Substitutions in a minibinder against Photosystem II extrinsic protein V

The target was Photosystem II extrinsic protein V from Cyanophyceae.

Target sequence: LTEELRTFPINAQGDTAVLSLKEIKKGQQVFNAACAQCHALGVTRTNPDVNLSPEALALATPPRDNIAALVDYIKNPTTYDGFVEISELHPSLKSSDIFPKMRNISEDDLYNVAGYILLQPKVRGEQWG

Starting binder sequence: GLDEFTNEEIRYIINEIIQDDDLFIEFLRDEFGLKPKDEEELLELQIDISHELYEILERHRRQ

Predicted complex (target, then binder):
């Protein structure tokens, strides 16, 4: 896990950040606790046509292939085409009463899990998504 | 083997054992004779082994 592998786009403008090993470890913990039931291996078990591959994230509306966009999605989940808010169907900070695993997720946790998601295709390639 | 474990049991192993640094280091030593070189290698193994467990679960679900 080199610094290059841990370097990710933070926005749509091409700015980047490096996440530390500690931030990646925390991202793994959040992912496995709150996301992996549906998203293990980068798939979406409830909708296999949309997954967490770099291609699928880039083709979402808005594109979700950067940290800020992934953080925004977890705060305000939508359909893939962006038209419909789905916080009653997808775990989010807004729907923690329905999805109790979201109750203790901090802003730092969102940043870290977004980095963890973007890391996986860089280390696992096509085995992710 | 793992084909007899429930989804909940596998998620417990990942969340409570593999992601606990001390327990996971003990597991690697006792079961595989492995000692991670540093924190980077430990994290790489935690990610890799968690992924393999999920792969096994998915294979059995599709069966």

All structures and binding outcomes here came from prediction, and none from experiment.

The first candidate combined L43I and I47N and was expected to be a weaker binder than its parent, the starting design. In the binder's third helix, Leu43 had rested against the target's Leu1, Leu21, Ile24 and Lys25, and Ile47 against its Tyr116. The candidate could not be placed reliably on the target. Earlier branching at position 43 or polarity at 47 may have disturbed this packing, and the pair was dropped.

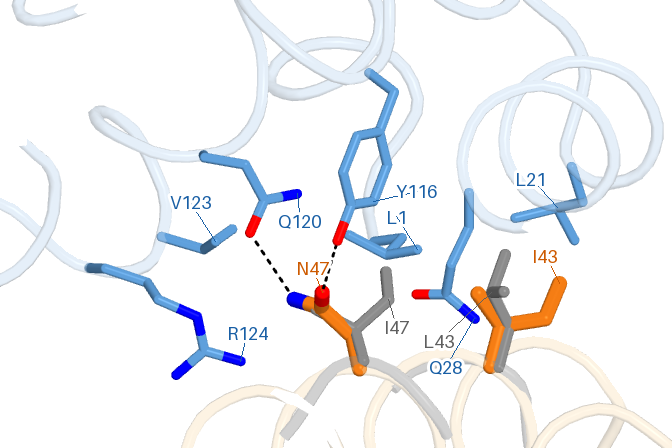
L43I and I47N near the target's Leu1, Leu21 and Tyr116, with old side chains in gray, new ones in orange and target residues in blue. Here and below, any dashes link polar atoms that lie close in one sampled model; the text counts only contacts that most of the models share.

S50V, in the same helix, brought a large predicted gain. Serine and valine both only grazed the target's Gln28 and Asn32, and the binder's first helix even lost contacts with target Gln37 and Asn32, so the contacts did not explain the result. A less polar side chain may have suited the binder's own packing. This candidate became the parent.

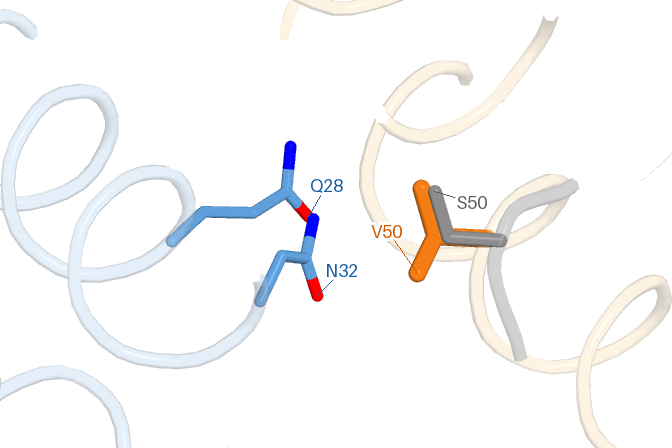
S50V beside the target's Gln28 and Asn32.

E44L was predicted to be harmless, though no better than the parent. Binder Glu44 had packed against target Leu1 and hydrogen-bonded to its backbone. Leucine met target Val123 instead, while binder Glu40 picked up contact with Leu1. The exchange of a hydrogen bond for nonpolar contact apparently came out even, and the parent stayed.

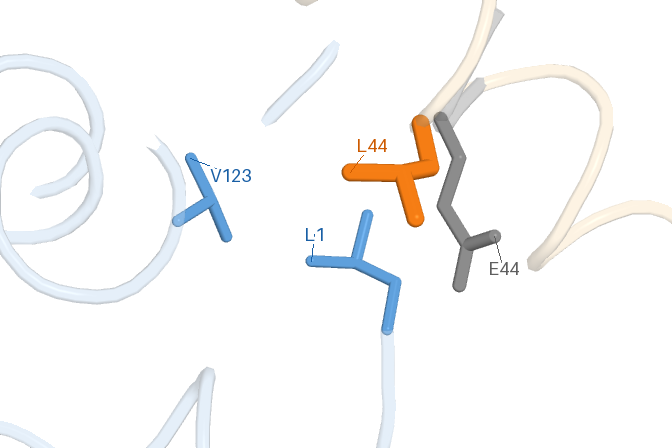
E44L with the target's Leu1 and Val123.

Together, E44M and R61W were expected to hurt. Methionine reached both Leu1 and Val123 on the target but gave up the backbone hydrogen bond. Near the end of the binder's third helix, tryptophan removed the positive charge that Arg61 had held close to target Arg45, yet made little contact itself. Neither substitution could be singled out, and neither was kept.

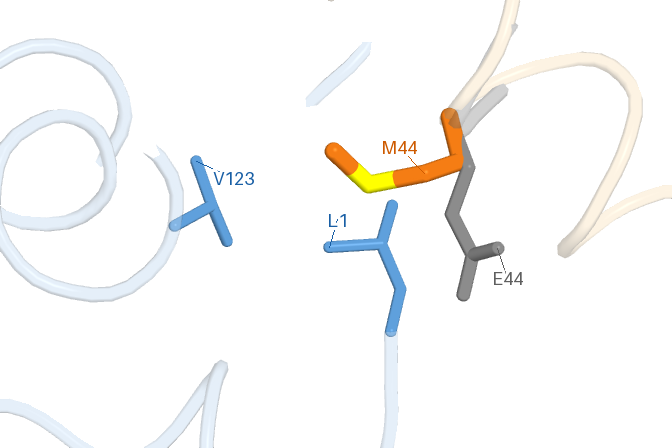
E44M with the target's Leu1 and Val123.

With L43F came a large predicted loss. Binder Leu43 had fitted among the target's Leu1, Leu21, Ile24 and Lys25, whereas the phenylalanine candidate had no dependable binding position. A rigid ring was probably a poor match for a space that suited leucine, which remained.

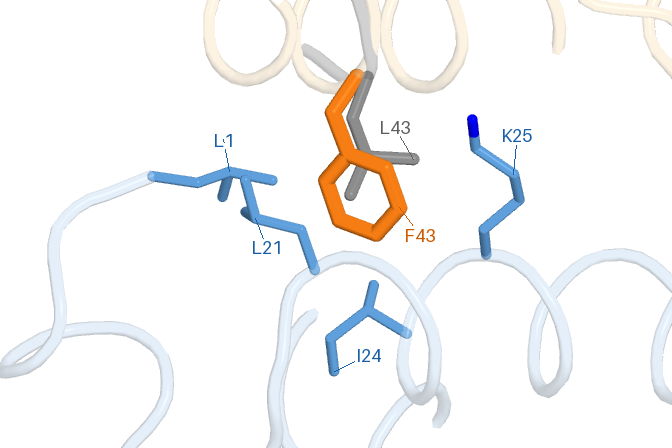
L43F laid onto the earlier design's pose, among the target's Leu1, Leu21, Ile24 and Lys25.

The I18E candidate was expected to be a much weaker binder. Ile18, in the binder's first helix, had only brushed target Gln28. The model now showed a different pose, with Glu18 forming a salt bridge to target Arg124 and a backbone hydrogen bond to target Asn32. These bonds belonged to another arrangement, which suggested that the original one tolerated the charge poorly. Isoleucine was retained.

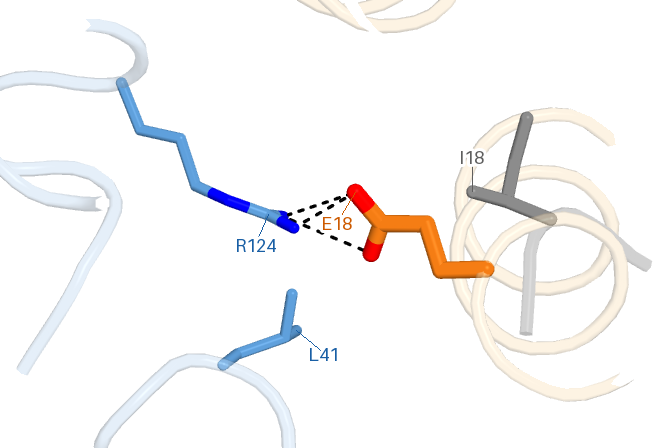
I18E with the target's Leu41 and Arg124, the old binder laid onto the new pose.

Pairing E40F with H51E, both in the third helix, was predicted to be very harmful. Binder Glu40 had touched target Leu21, and binder His51 had lain against the target's Leu41, Arg124 and Gln127, with a hydrogen bond to Arg124. Although glutamate might seem a natural partner for arginine, no trustworthy pose emerged. The added bulk at 40 or the lost ring at 51 could have been responsible, and both substitutions were discarded.

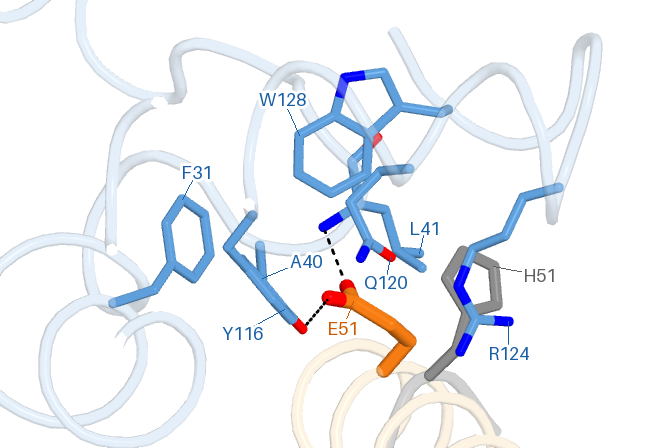
H51E among target residues including Leu41, Tyr116 and Arg124.

E39F with E44P was expected to hurt badly. Binder Glu39 had scarcely reached target Leu21, while Glu44 had made its packing contact and hydrogen bond with target Leu1. The candidate's position on the target was left uncertain. Proline lacks the amide hydrogen used in helical hydrogen bonds and may have distorted the third helix, although E39F could also have contributed. The parent was unchanged.

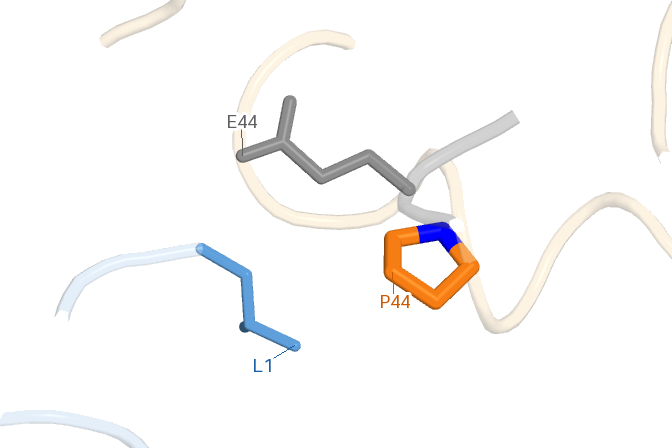
E44P next to the target's Leu1.

For H51Y, the prediction was neither gain nor loss. Tyrosine preserved the histidine's packing against the target's Leu41, Arg124 and Gln127, and hydrogen-bonded to the backbone of Gln127 instead of to Arg124. The backbone of binder Ile47 gained a hydrogen bond to Arg124. Either polar ring seemed to suit this site, and histidine stayed.

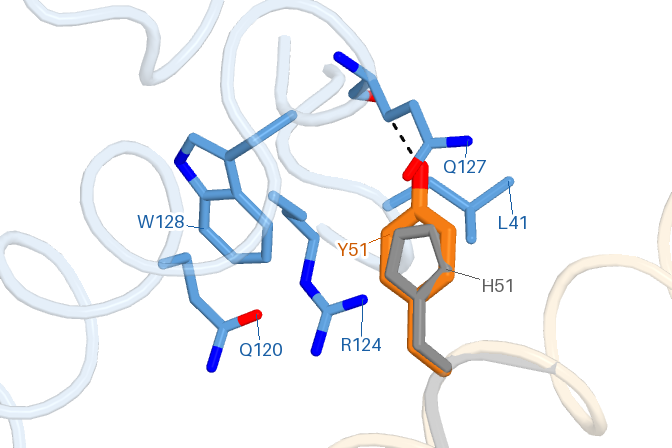
H51Y with target residues including Leu41, Arg124 and Gln127.

Y54L produced a large predicted loss. Tyr54, in the binder's third helix, had covered the target's Asn32, Ala36, Ala40 and Leu41 and hydrogen-bonded to Asn32. With leucine, the binder had no convincing placement. A shorter side chain without a hydroxyl presumably could supply neither the broad surface nor the hydrogen bond, so tyrosine was kept.

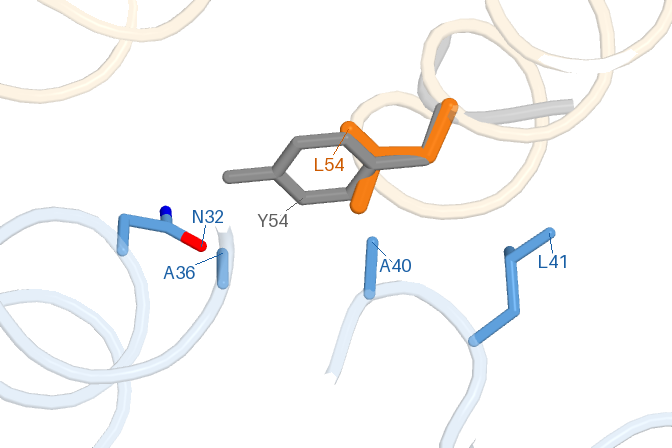
Y54L facing the target's Asn32, Ala36, Ala40 and Leu41.

The candidate carrying E16A and E44L was expected to be a stronger binder. Leu44 again exchanged target Leu1 for Val123, and position 16, in the first helix, had no consistent target contact before or after. Nearby, binder Ile18 gained packing against target Gln28 and Gln29 and a backbone hydrogen bond to Gln29, while binder Ile14 left target Asn32. Since E44L alone had been neutral, E16A seemed to help, at least in its company, perhaps by settling the first helix. Both substitutions joined S50V in the new parent.

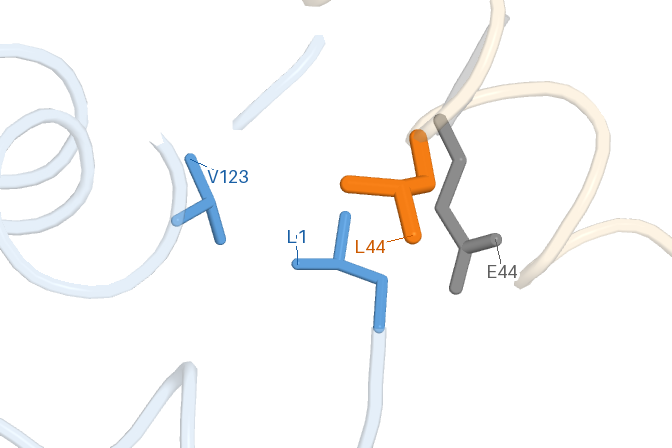
E44L near the target's Leu1 and Val123.

Q19E and I47D together were predicted to be very harmful. Position 19, in the binder's first helix, remained in only faint contact with target Gln29. Binder Ile47 had sat loosely among the target's Leu1, Ile24, Gln28, Tyr116, Leu119, Gln120 and Val123. Aspartate hydrogen-bonded to target Gln28, Asn32 and Tyr116, but the pose shifted, and binder Glu40 lost its salt bridge to target Arg6 and its contact with Leu21. The new bonds apparently did not compensate, and the pair was set aside.

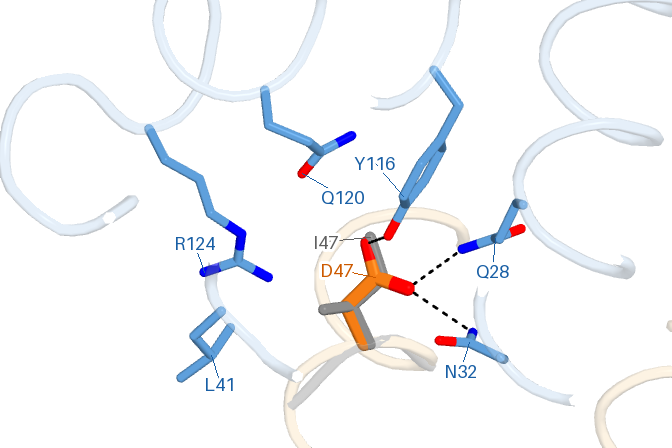
I47D with target residues including Gln28, Asn32 and Tyr116, the old binder laid onto the new pose.

On this parent, L43F was expected to give a weaker binder. The ring kept contact with the target's Leu1, Ile24 and Lys25 but not Leu21. Binder Glu39 gained contact with Leu21 and a salt bridge to Lys25, while binder Glu40 lost both Leu21 and target Arg6. The larger side chain seemed to be accommodated at a neighbor's expense, and it was not adopted.

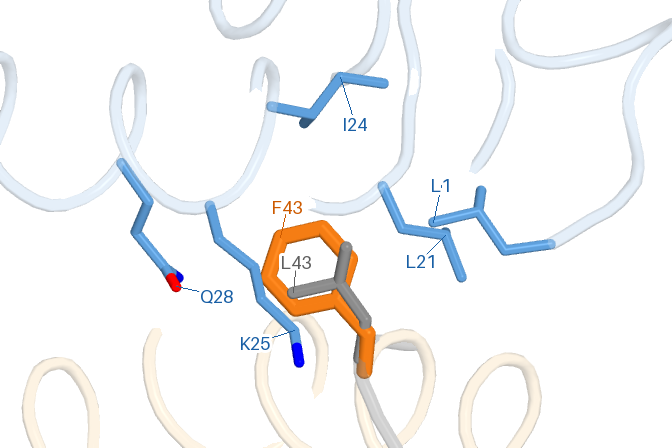
L43F among the target's Leu1, Leu21, Ile24, Lys25 and Gln28.

Combining I47D with E55D led to a large predicted loss. Asp47 made the same hydrogen bonds in a shifted pose. Farther along the third helix, Glu55 had packed against target Leu41, and the shorter aspartate formed a salt bridge with target Arg45 instead. Binder Ile18 lost its packing on target Gln28 and Gln29, and the bridge between binder Glu40 and target Arg6 disappeared. These losses may have outweighed the new polar contacts, and the parent stood.

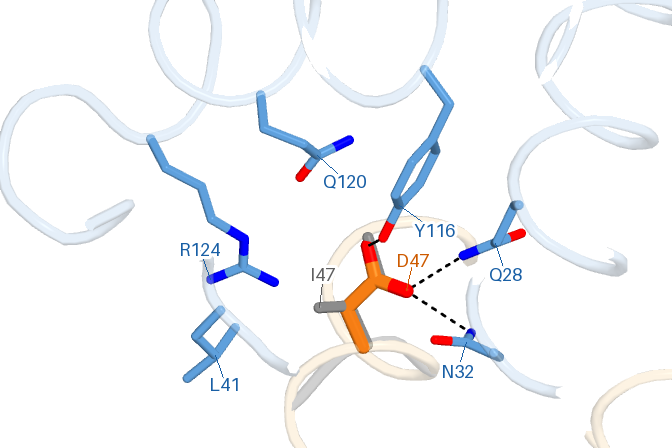
I47D near the target's Gln28, Asn32 and Tyr116, the old binder laid onto the new pose.

I47D by itself was expected to hurt. Aspartate again replaced the isoleucine's loose contacts with hydrogen bonds to target Gln28, Asn32 and Tyr116. The binder shifted, and its Ile18 left target Gln28 and Gln29 for Ala33. Satisfying a charge in these fairly nonpolar surroundings probably required a less favorable pose, so Ile47 stayed. The predicted loss was smaller than in the paired candidates, suggesting that Q19E and E55D had each added harm.

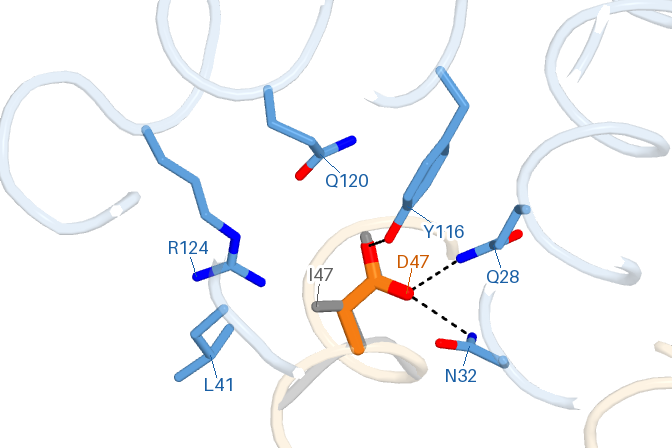
I47D with the target's Gln28, Asn32, Tyr116 and Arg124, the old binder laid onto the new pose.

Q19E with L43F was expected to make a much weaker binder. Phe43 again lacked the leucine's contact with target Leu21, while Glu19 packed more closely against target Gln29 than glutamine had. Because L43F alone had cost less on this parent, Q19E again appeared to deepen the loss, though the contacts did not show why. Neither was carried forward.

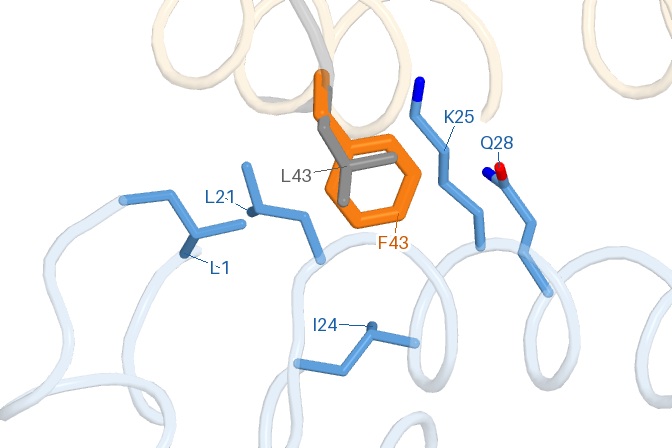
L43F beside the target's Leu1, Leu21, Ile24 and Lys25.

A predicted loss followed from L43F with H51A. Here Phe43 retained all the leucine's partners and added target Gln28, but binder Glu40 again lost target Arg6 and Leu21. Ala51 still touched target Arg124 but no longer reached Leu41 or Gln127. The outcome resembled that of L43F alone, so no separate cost could be assigned to removing the histidine ring. The parent was retained.

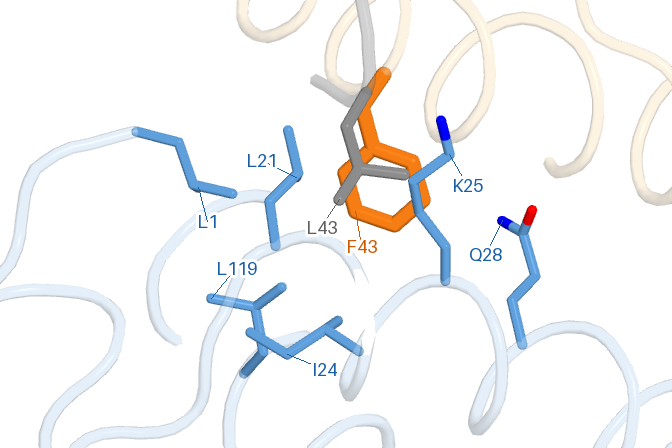
L43F with target residues including Leu21, Ile24, Gln28 and Leu119.

R29K with I47D was predicted to be harmful. Position 29, in the binder's second helix, had no lasting target contact as either arginine or lysine. Asp47 repeated its hydrogen bonds and the shift in pose, and binder Ile18 lost its packing on target Gln28 and Gln29. I47D alone had fared similarly, which made it the likely cause, and the pair was not kept.

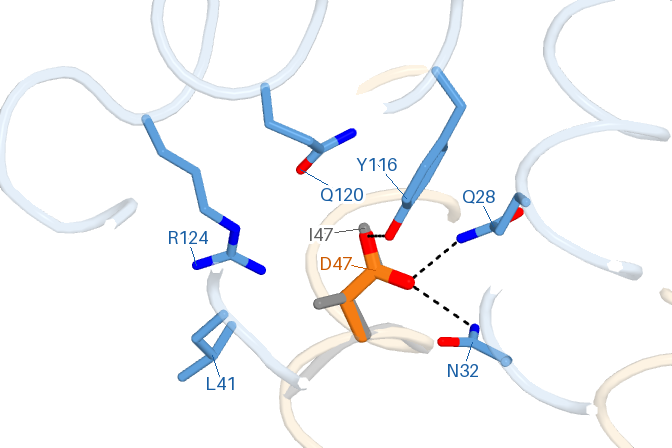
I47D facing the target's Gln28, Asn32 and Tyr116, the old binder laid onto the new pose.

The best design overall carried E16A, E44L and S50V. It was expected to be a much stronger binder than the starting design, and its interface was modelled with confidence.

Final binder sequence: GLDEFTNEEIRYIINAIIQDDDLFIEFLRDEFGLKPKDEEELLLLQIDIVHELYEILERHRRQ

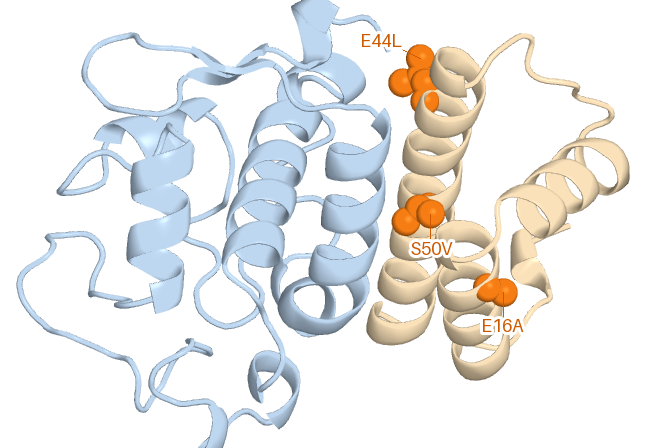
The whole final complex, with the target in pale blue, the binder in pale orange and the side chains that differ from the start as orange spheres.

The predictions favored an interface carried mainly by the binder's third helix. Position 43 suited leucine against the target's Leu1, Leu21, Ile24 and Lys25, and position 54 suited tyrosine, with its ring over target Ala36, Ala40 and Leu41 and a hydrogen bond to Asn32. Isoleucine was preferred at 47 and, in the first helix, at 18, beside target Gln28, Gln29 and Asn32. Valine was favored over serine at 50, position 51 accepted histidine or tyrosine, and alanine at 16 was favored together with leucine at 44. Salt bridges joined binder Asp21, Glu40, Asp48 and Glu58 to target Lys25, Arg6, Arg124 and Arg45, respectively, although their individual worth was not isolated.

The predictions argued against phenylalanine at 43, leucine at 54 and acidic side chains at 18 or 47. Evidence from paired substitutions also counted against glutamate at 19, aspartate at 55 and, less certainly, proline at 44. In these models, well-sized side chains that preserved the pose did better than new hydrogen bonds or salt bridges that came with moving the binder.